Scientist: The target is a repressor protein, and the binder is a nanobody.

Target: MFSQNLKYLREKKGMEQLDLAKALGRKSASSISEWEKGKYTPKMKTLNEISKLFNVNIDDLMTKDLSSDQNPETIAAHLDYSDLTEEEQKEVENFIDYIRNRRK

Starting nanobody: QVQLVESGGGSVQAGGSLRLSCAASGNTLIILTIGWFRQAPGKEREGVAALRVYSDKTYYADSVKGRFTVSLDNAKNTVYLQMNSLKPEDTALYYCAAADQYLGYTWRDPSRYKYWGQGTQVTVSA

Computed backbone of the complex, before any changes:
């Protein structure tokens, strides 16, 4: 699960692999690419840095599908909409759809 | 868990320069975008400049482009705003703010920033 979660979390933050590499004190994205392909798992020190950067615990990072619908409360906790009414949430979703459609 | 402290404000005559500093402390690893905002009396807070940490991307409001430069010293966890050719309309309370994600076209939106400093006053006299 780590390789999938790393890619998900990086992309959710808007980062390229090189950006994440620099955040972890590395000069190139090669290790990030290998981790996201599932070729290697980083050592515990690097896992701790990743955990801090993305604000997730290491156990979840390694064992849970962080993008999964199986954890809707976790997904909702990352959205700014969790304290809105249903009407307010629908309005925000409609605005997001409008923005996505106009960039064609 | 992130604290931001601005400094370097003050009074200058039009055409002068000031350099603002924003020192970050606490869990600074999560900071991915740092922005400068300003608020003049009776006006809404507006975005002035922003930069993505670990990237070469910077953003400027049209009103300051060519006069202001944002930069980062990672070793000191400090962001600077160099303000040159200051005008009276630049008078405002200046804030630094931080987001835990990269911002692009929404860098001007204050609601995208989770952490804020207390502000430093810049006054530009004619």
């Amino acid at each position: 699960m780590f390789s999938q979660n790393l890619k998900y979390l990086r992309e959710k933050k808007g980062m390229e692999q090189l950006d994440l590499a620099k955040a972890l004190g590395r000069k190139s994205a090669s290790s990030i690419s290998e981790w996201e392909k599932g070729k290697y798992t980083p050592k515990m020190k690097t896992l701790n840095e990743i955990s801090k950067l993305f604000n997730v615990n290491i156990d979840d990072l390694m064992t849970k599908d962080l993008s999964s619908d199986q954890n809707p409360e976790t997904i909702a906790a990352h959205l700014d909409y969790s304290d809105l009414t249903e009407e307010e949430q629908k309005e925000v979703e409609n605005f997001i759809d409008y923005i996505r459609n106009r960039r064609k | 868990q992130v604290q931001l402290v601005e400094s370097g404000g003050g009074s200058v005559q039009a055409g002068g320069s000031l350099r603002l500093s924003c020192a970050a402390s606490g869990n600074t690893l999560i900071i991915l975008t740092i922005g400068w905002f300003r608020q003049a009396p009776g006006k809404e807070r507006e975005g002035v400049a922003a930069l993505r940490v670990y990237s070469d991307k910077t953003y400027y409001a049209d009103s300051v482009k060519g006069r202001f430069t944002v930069s980062l010293d990672n070793a000191k966890n400090t962001v600077y705003l160099q303000m040159n050719s200051l005008k009276p309309e630049d008078t405002a309370l200046y804030y630094c703010a931080a987001a835990d994600q990269y911002l692009g076209y929404t860098w001007r939106d204050p609601s995208r920033y989770k952490y804020w400093g207390q502000g430093t006053q810049v006054t530009v006299s004619a």

Where is the site?

Colleague: It spans several helices and a loop. Numbering each chain sequentially, binder CDR1 places L29 and I30 against target L53, and L32 against target K13 and M15. In CDR2, Y54 meets target K22 and A23. In CDR3, D100, Q101 and Y102 gather around target K13. All structures and binding effects here are computed, not measured.

Scientist: What does the first round, Y102->M with Y105->L, do?

Colleague: Predicted affinity rises, making this the template, the best design so far, on which further substitutions build. M102 keeps tyrosine's backbone hydrogen bond to target K13 and its packing on G14, M15 and D19. Binder Y105 had no stable partner, whereas L105 bonds backbone to backbone with target L79 and contacts Y81, Q89, V92, E93 and I96. That partly hydrophobic patch plausibly suits leucine, though neither substitution is isolated.

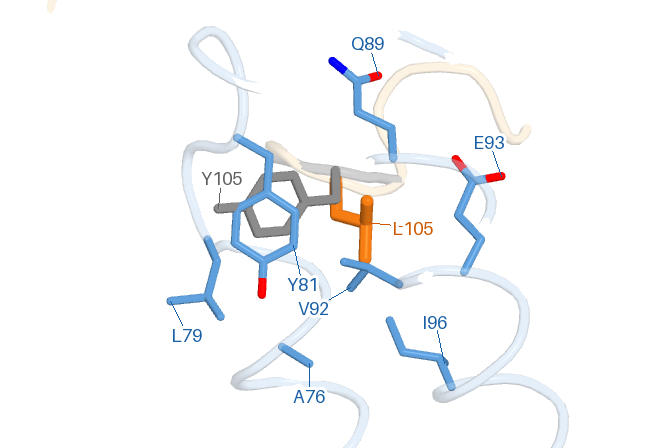
Y105->L near target L79, Y81, V92 and I96, with the old side chain gray, the new orange and target residues blue. Throughout, dashed lines are the polar contacts of just the one model drawn; the discussion ignores those that don't recur across predictions.

Scientist: And R52->N with T106->R?

Colleague: The pair is computed to be unfavorable. In the template, R52 and T106 hydrogen-bond to the backbone of target H78 and A77, respectively. Asparagine may be too short and arginine too bulky to do likewise, but the variant cannot be placed reliably.

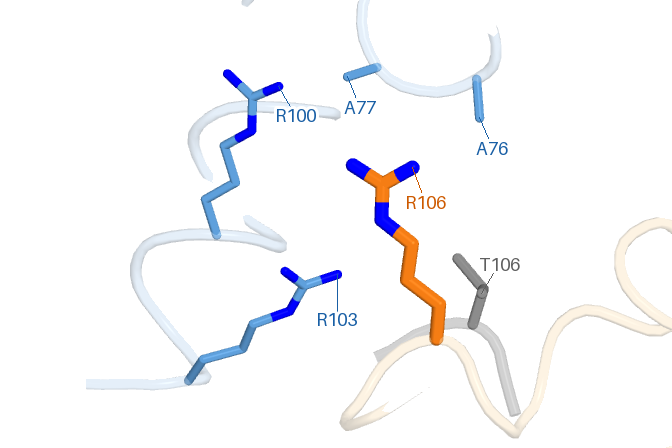
T106->R near target A76, A77, R100 and R103.

Scientist: How about L32->S and L103->F?

Colleague: Predicted affinity falls sharply, and no dependable pose emerges. Small, polar serine probably cannot replace leucine's cover over target M15 and the hydrocarbon stem of K13. Binder L103 only grazed target A77 and H78.

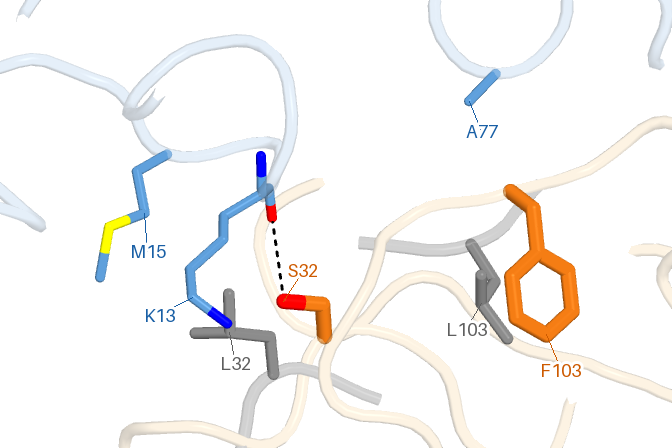
L32->S and L103->F with target K13, M15 and A77.

Scientist: What follows from Q101->P and L105->R?

Colleague: A large fall in predicted affinity, with the pose uncertain. Q101 rested on target H78, and proline may distort CDR3. Arginine brings charge to where leucine met hydrophobic target V92 and I96.

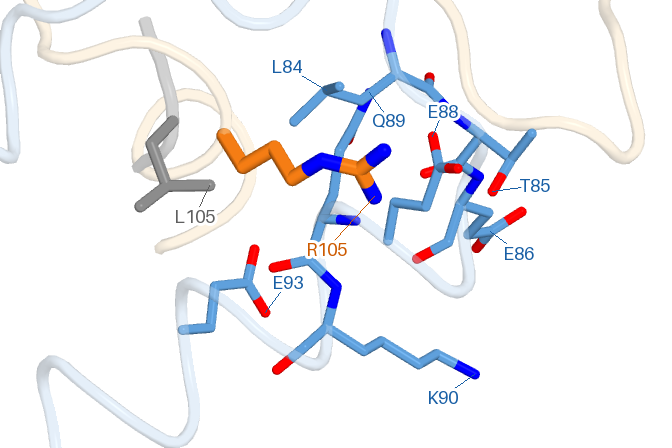
L105->R near target E86, Q89 and E93.

Scientist: Next, N27->H and Y54->H?

Colleague: Predicted affinity falls. H27 hydrogen-bonds to the backbone of target K52, which asparagine hardly reached. But H54 keeps only target A23, losing D19 and K22. Binder L29 and I30 also leave target L53, and binder Y59 loses its hydrogen bond to target D80, so the losses seem to outweigh the gain.

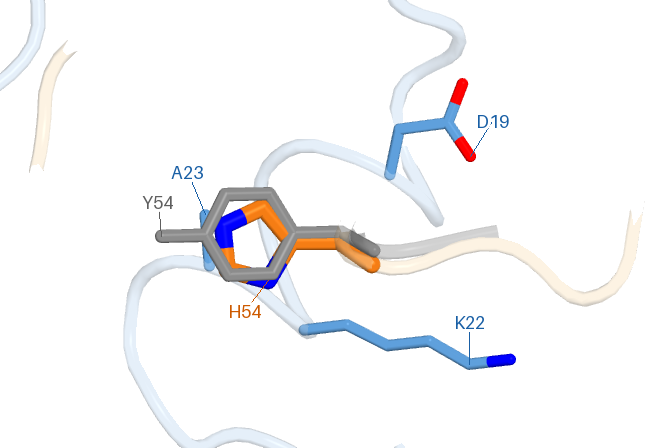
Y54->H beside target D19, K22 and A23.

Scientist: What of R52->K, S55->N, M102->Q and W107->Y together?

Colleague: They are computed to be strongly unfavorable, leaving no trustworthy complex. Lysine may miss arginine's bond to target H78, and glutamine is more polar than methionine beside target M15. Binder S55 and W107 made only marginal contact.

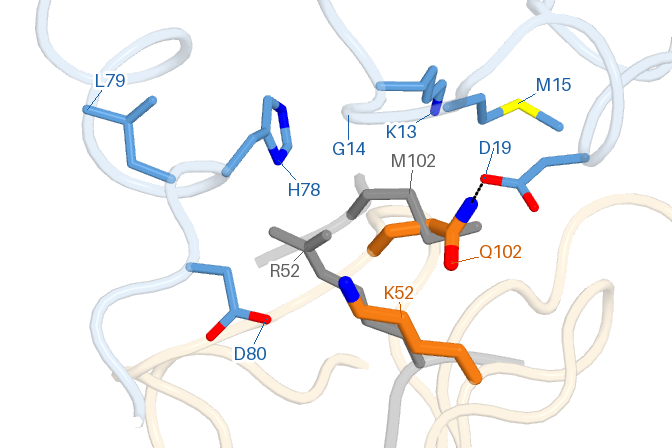
M102->Q and R52->K with target K13, M15, D19 and H78.

Scientist: And L32->P with T106->L?

Colleague: Expected affinity falls steeply, and the placement is unresolved. Proline could bend CDR1 away from target K13 and M15, while leucine lacks the hydroxyl that threonine offered target A77.

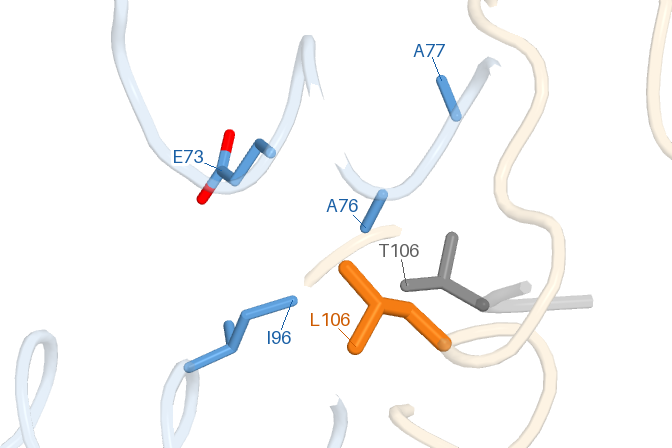
T106->L near target E73, A76, A77 and I96.

Scientist: How do Y54->L, Q101->F, L105->V and T106->F fare?

Colleague: This round is computed to be very unfavorable. Without a reliable pose, I can only infer that removing the ring against target K22 and A23, shortening binder L105 or losing the bond to target A77 costs more than added hydrophobicity returns.

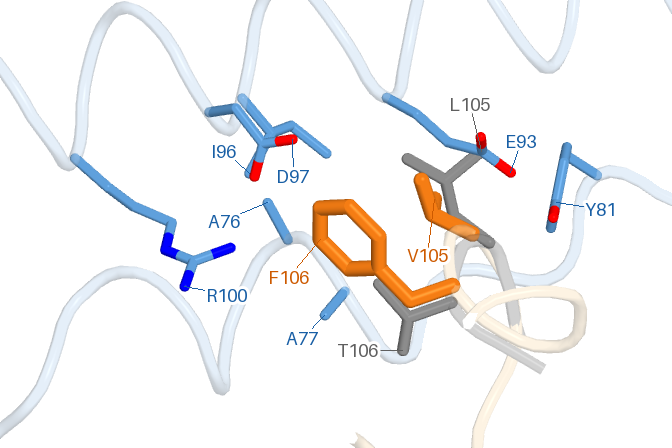
L105->V and T106->F with target A77, Y81, E93 and I96.

Scientist: Consider L29->Y, L32->Y, Y54->F and D100->S.

Colleague: Predicted affinity falls a long way, with no settled arrangement. Serine cannot keep aspartate's salt bridge to target K13, and tyrosines may crowd the leucine sites at target L53 and M15. Binder position 54 also loses its hydroxyl.

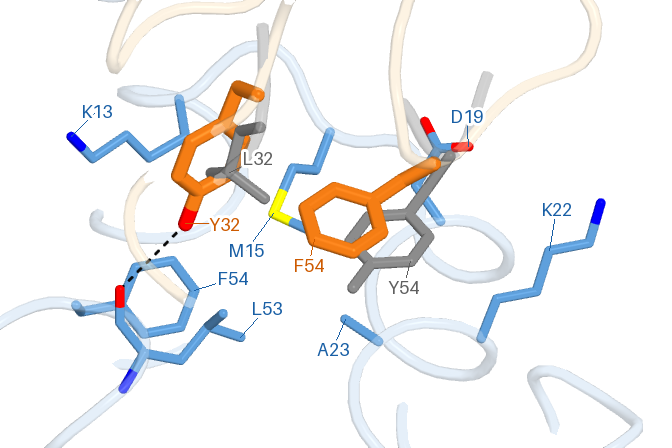
Y54->F and L32->Y with target K13, M15, D19, K22 and A23.

Scientist: What if L29->Y comes with Y54->R?

Colleague: That is computed to be highly unfavorable too, and the geometry is uncertain. Arginine would put positive charge beside target K22, where a ring used to lie, and tyrosine may fit poorly against target L53.

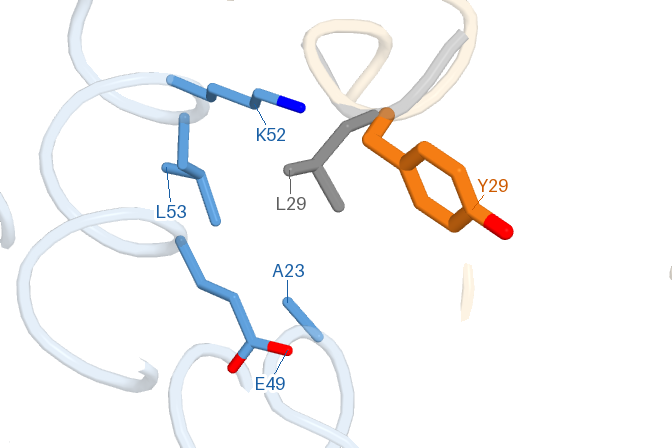
L29->Y near target E49, K52 and L53.

Scientist: And L29->I with Q101->Y?

Colleague: Predicted affinity rises, and this becomes the template. I29 keeps target L53 and adds K52. Y101 trades glutamine's contact with target H78 for K12, K13 and A77. Both may profit from packing along lysine stems, although binder Y54 loses a backbone hydrogen bond to target K22.

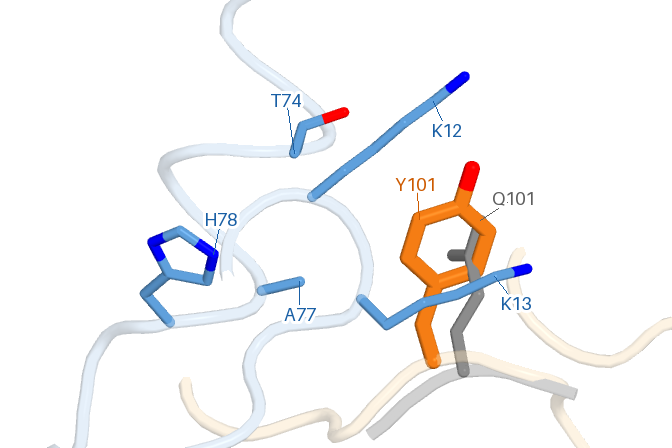
Q101->Y among target K12, K13, A77 and H78.

Scientist: What happens with Y54->F and R108->S?

Colleague: Modelled affinity falls sharply. F54 retains target K22 and A23 but loses D19. Binder R108 formed salt bridges with target E86 and E93 and a hydrogen bond to Q89; serine keeps none, and the nanobody shifts. Either loss could contribute.

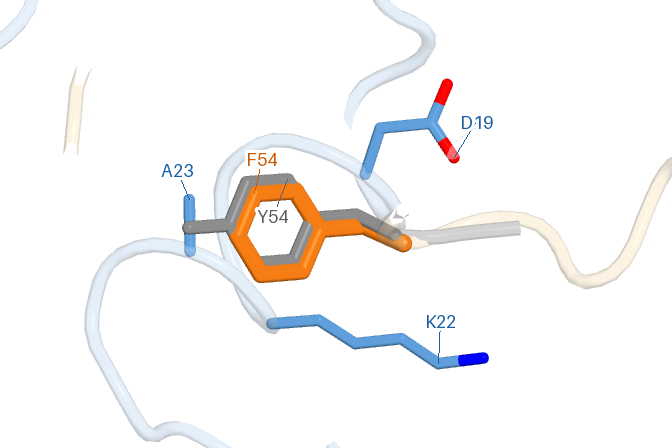
Y54->F beside target D19, K22 and A23.

Scientist: Then I29->H, L32->I, Y101->I and R108->Y?

Colleague: The set is computed to be strongly unfavorable, with no credible pose. Tyrosine cannot replace arginine's charge at target E86 and E93, and the other substitutions may disturb packing around target K13 and L53.

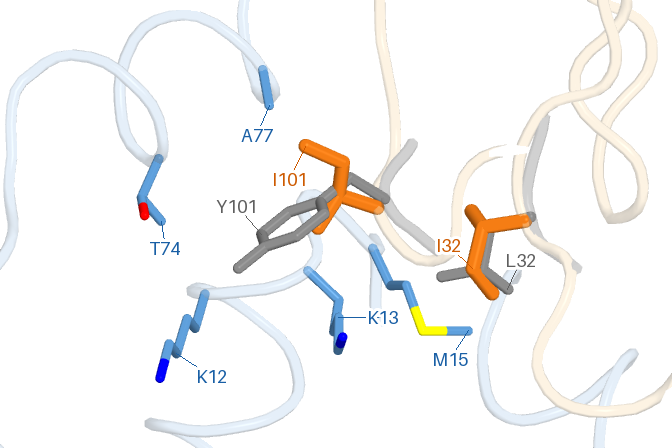
Y101->I and L32->I with target K12, K13 and M15.

Scientist: How about Y101->L and L105->R?

Colleague: Predicted affinity falls. L101 holds target K13 but gives up K12 and A77. Binder L105 lies against target L79, Y81 and V92 in this template, whereas arginine finds no lasting partner, suggesting that patch disfavors its charge.

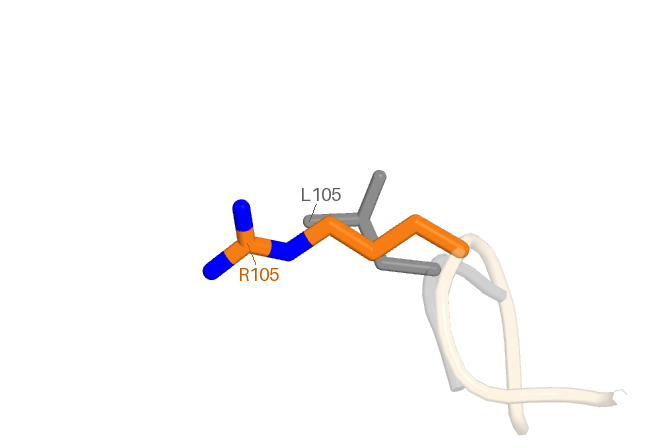
L105->R, with no target residue close enough to draw.

Scientist: And M102->Y with W107->F?

Colleague: There is a large fall in predicted affinity. Y102 keeps methionine's contacts and even adds a hydrogen bond to target D19. F107 loses faint contacts with target Q89 and E93, and binder Y101 leaves target K12. These small changes do not explain so large a fall.

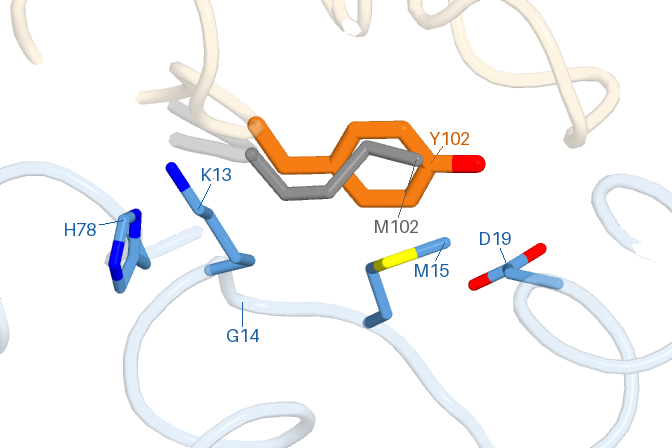
M102->Y with target K13, G14, M15, D19 and H78.

Scientist: Suppose M102->Y and W107->F come with L105->Y and T106->D?

Colleague: The combination is computed to be unfavorable, though less severely. Y102 preserves methionine's contacts and D106 reaches target Y81, but binder Y105 and F107 lack stable partners. The nanobody moves, separating its I30 from target L53 and its Y54 from target D19, which may contribute.

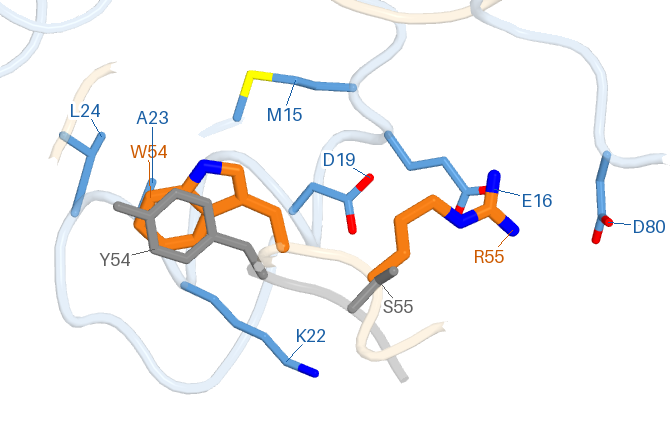
Y54->W and S55->R near target M15, D19, K22 and A23.

Scientist: That pairing of substitutions is the seventeenth round. What about the sixteenth, Y54->W, S55->R, D100->I and R112->D, on the same template?

Colleague: Predicted affinity falls steeply, and the pose is undetermined. Isoleucine cannot form the salt bridge to target K13, and tryptophan may overfill the site at target K22 and A23. Any benefit from arginine near target D19 or aspartate near target R100 apparently does not compensate.

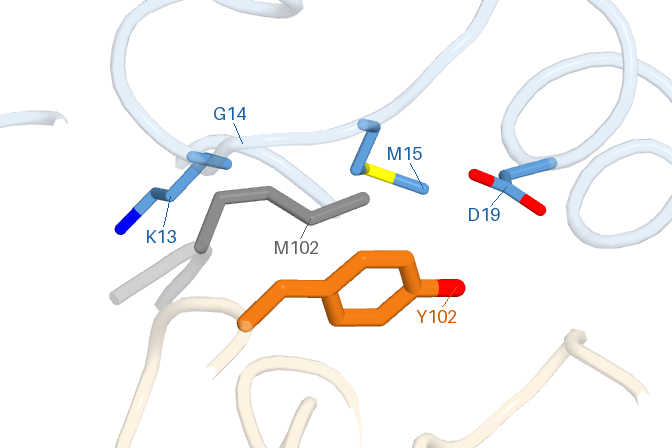
M102->Y beside target K13, G14, M15 and D19.

Scientist: What do Y101->G and R108->L do?

Colleague: They are computed to be very unfavorable, with no reliable placement. Glycine removes the ring against target K12, K13 and A77 and may loosen CDR3, while leucine cannot pair with the charges of target E86 and E93.

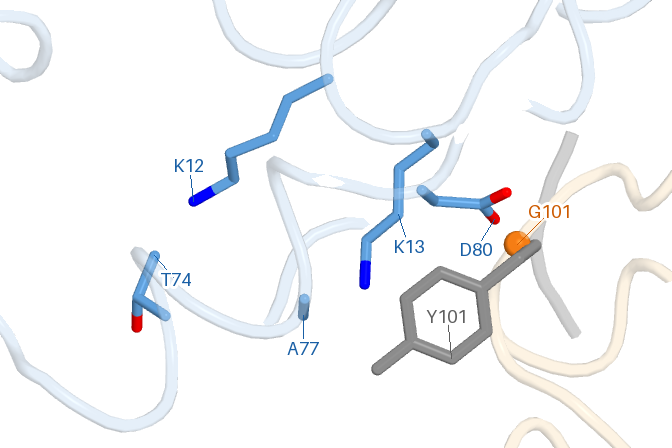
Y101->G near target K12, K13 and A77.

Scientist: And I30->S, I34->V, G104->D and R112->K?

Colleague: Predicted affinity rises, giving a new template. S30 still touches target L53, while binder V34, D104 and K112 have no stable target contacts. Binder R112 sat near target R100, so repulsion may be relieved, and binder N27 now packs against target K52 and hydrogen-bonds to its backbone. No single substitution can take the credit.

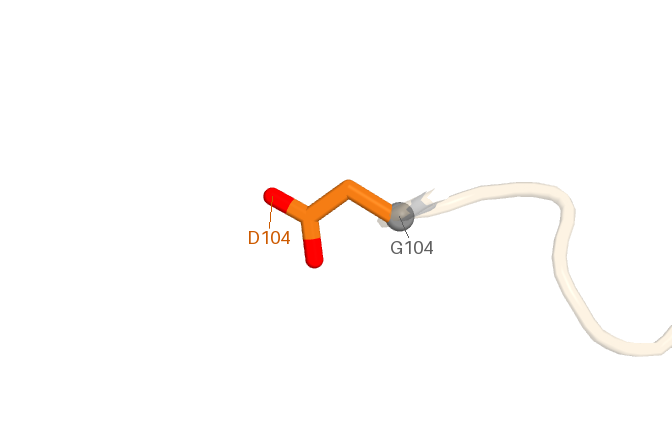
G104->D, with no target residue close enough to draw.

Scientist: Which design is best overall?

Colleague: This template, with predicted affinity far above the start and a confidently modelled interface. It carries L29->I, I30->S, I34->V, Q101->Y, Y102->M, G104->D, Y105->L and R112->K.

Final nanobody: QVQLVESGGGSVQAGGSLRLSCAASGNTISILTVGWFRQAPGKEREGVAALRVYSDKTYYADSVKGRFTVSLDNAKNTVYLQMNSLKPEDTALYYCAAADYMLDLTWRDPSKYKYWGQGTQVTVSA

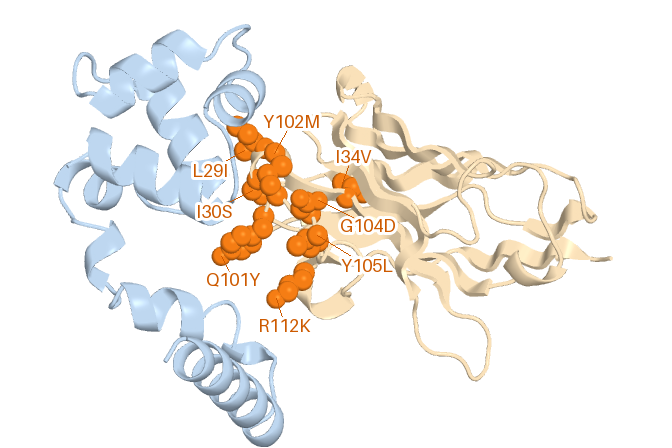
The final complex, with the target pale blue, the binder pale orange and side chains that differ from the start as orange spheres.

Scientist: So what does this target want from a binder?

Colleague: The predictions favor surrounding target K13 with an acidic side chain at binder position 100, an aromatic ring at 101, leucine at 32, and methionine at 102, whose backbone supplies a hydrogen bond. They favor tyrosine at 54 against target D19, K22 and A23, and an aliphatic residue at 29 against target E49, K52 and L53, flanked by binder N27 and S30. Leucine at 105 and arginine at 108 also look worth keeping, although their earlier contacts are not part of the final confident interface.

Since substitutions always come in groups, the cautions are inferences: the predictions disfavor replacing binder L32 or Y54, removing the charge at 100 or 108, placing arginine at 105, or putting proline or glycine at 101.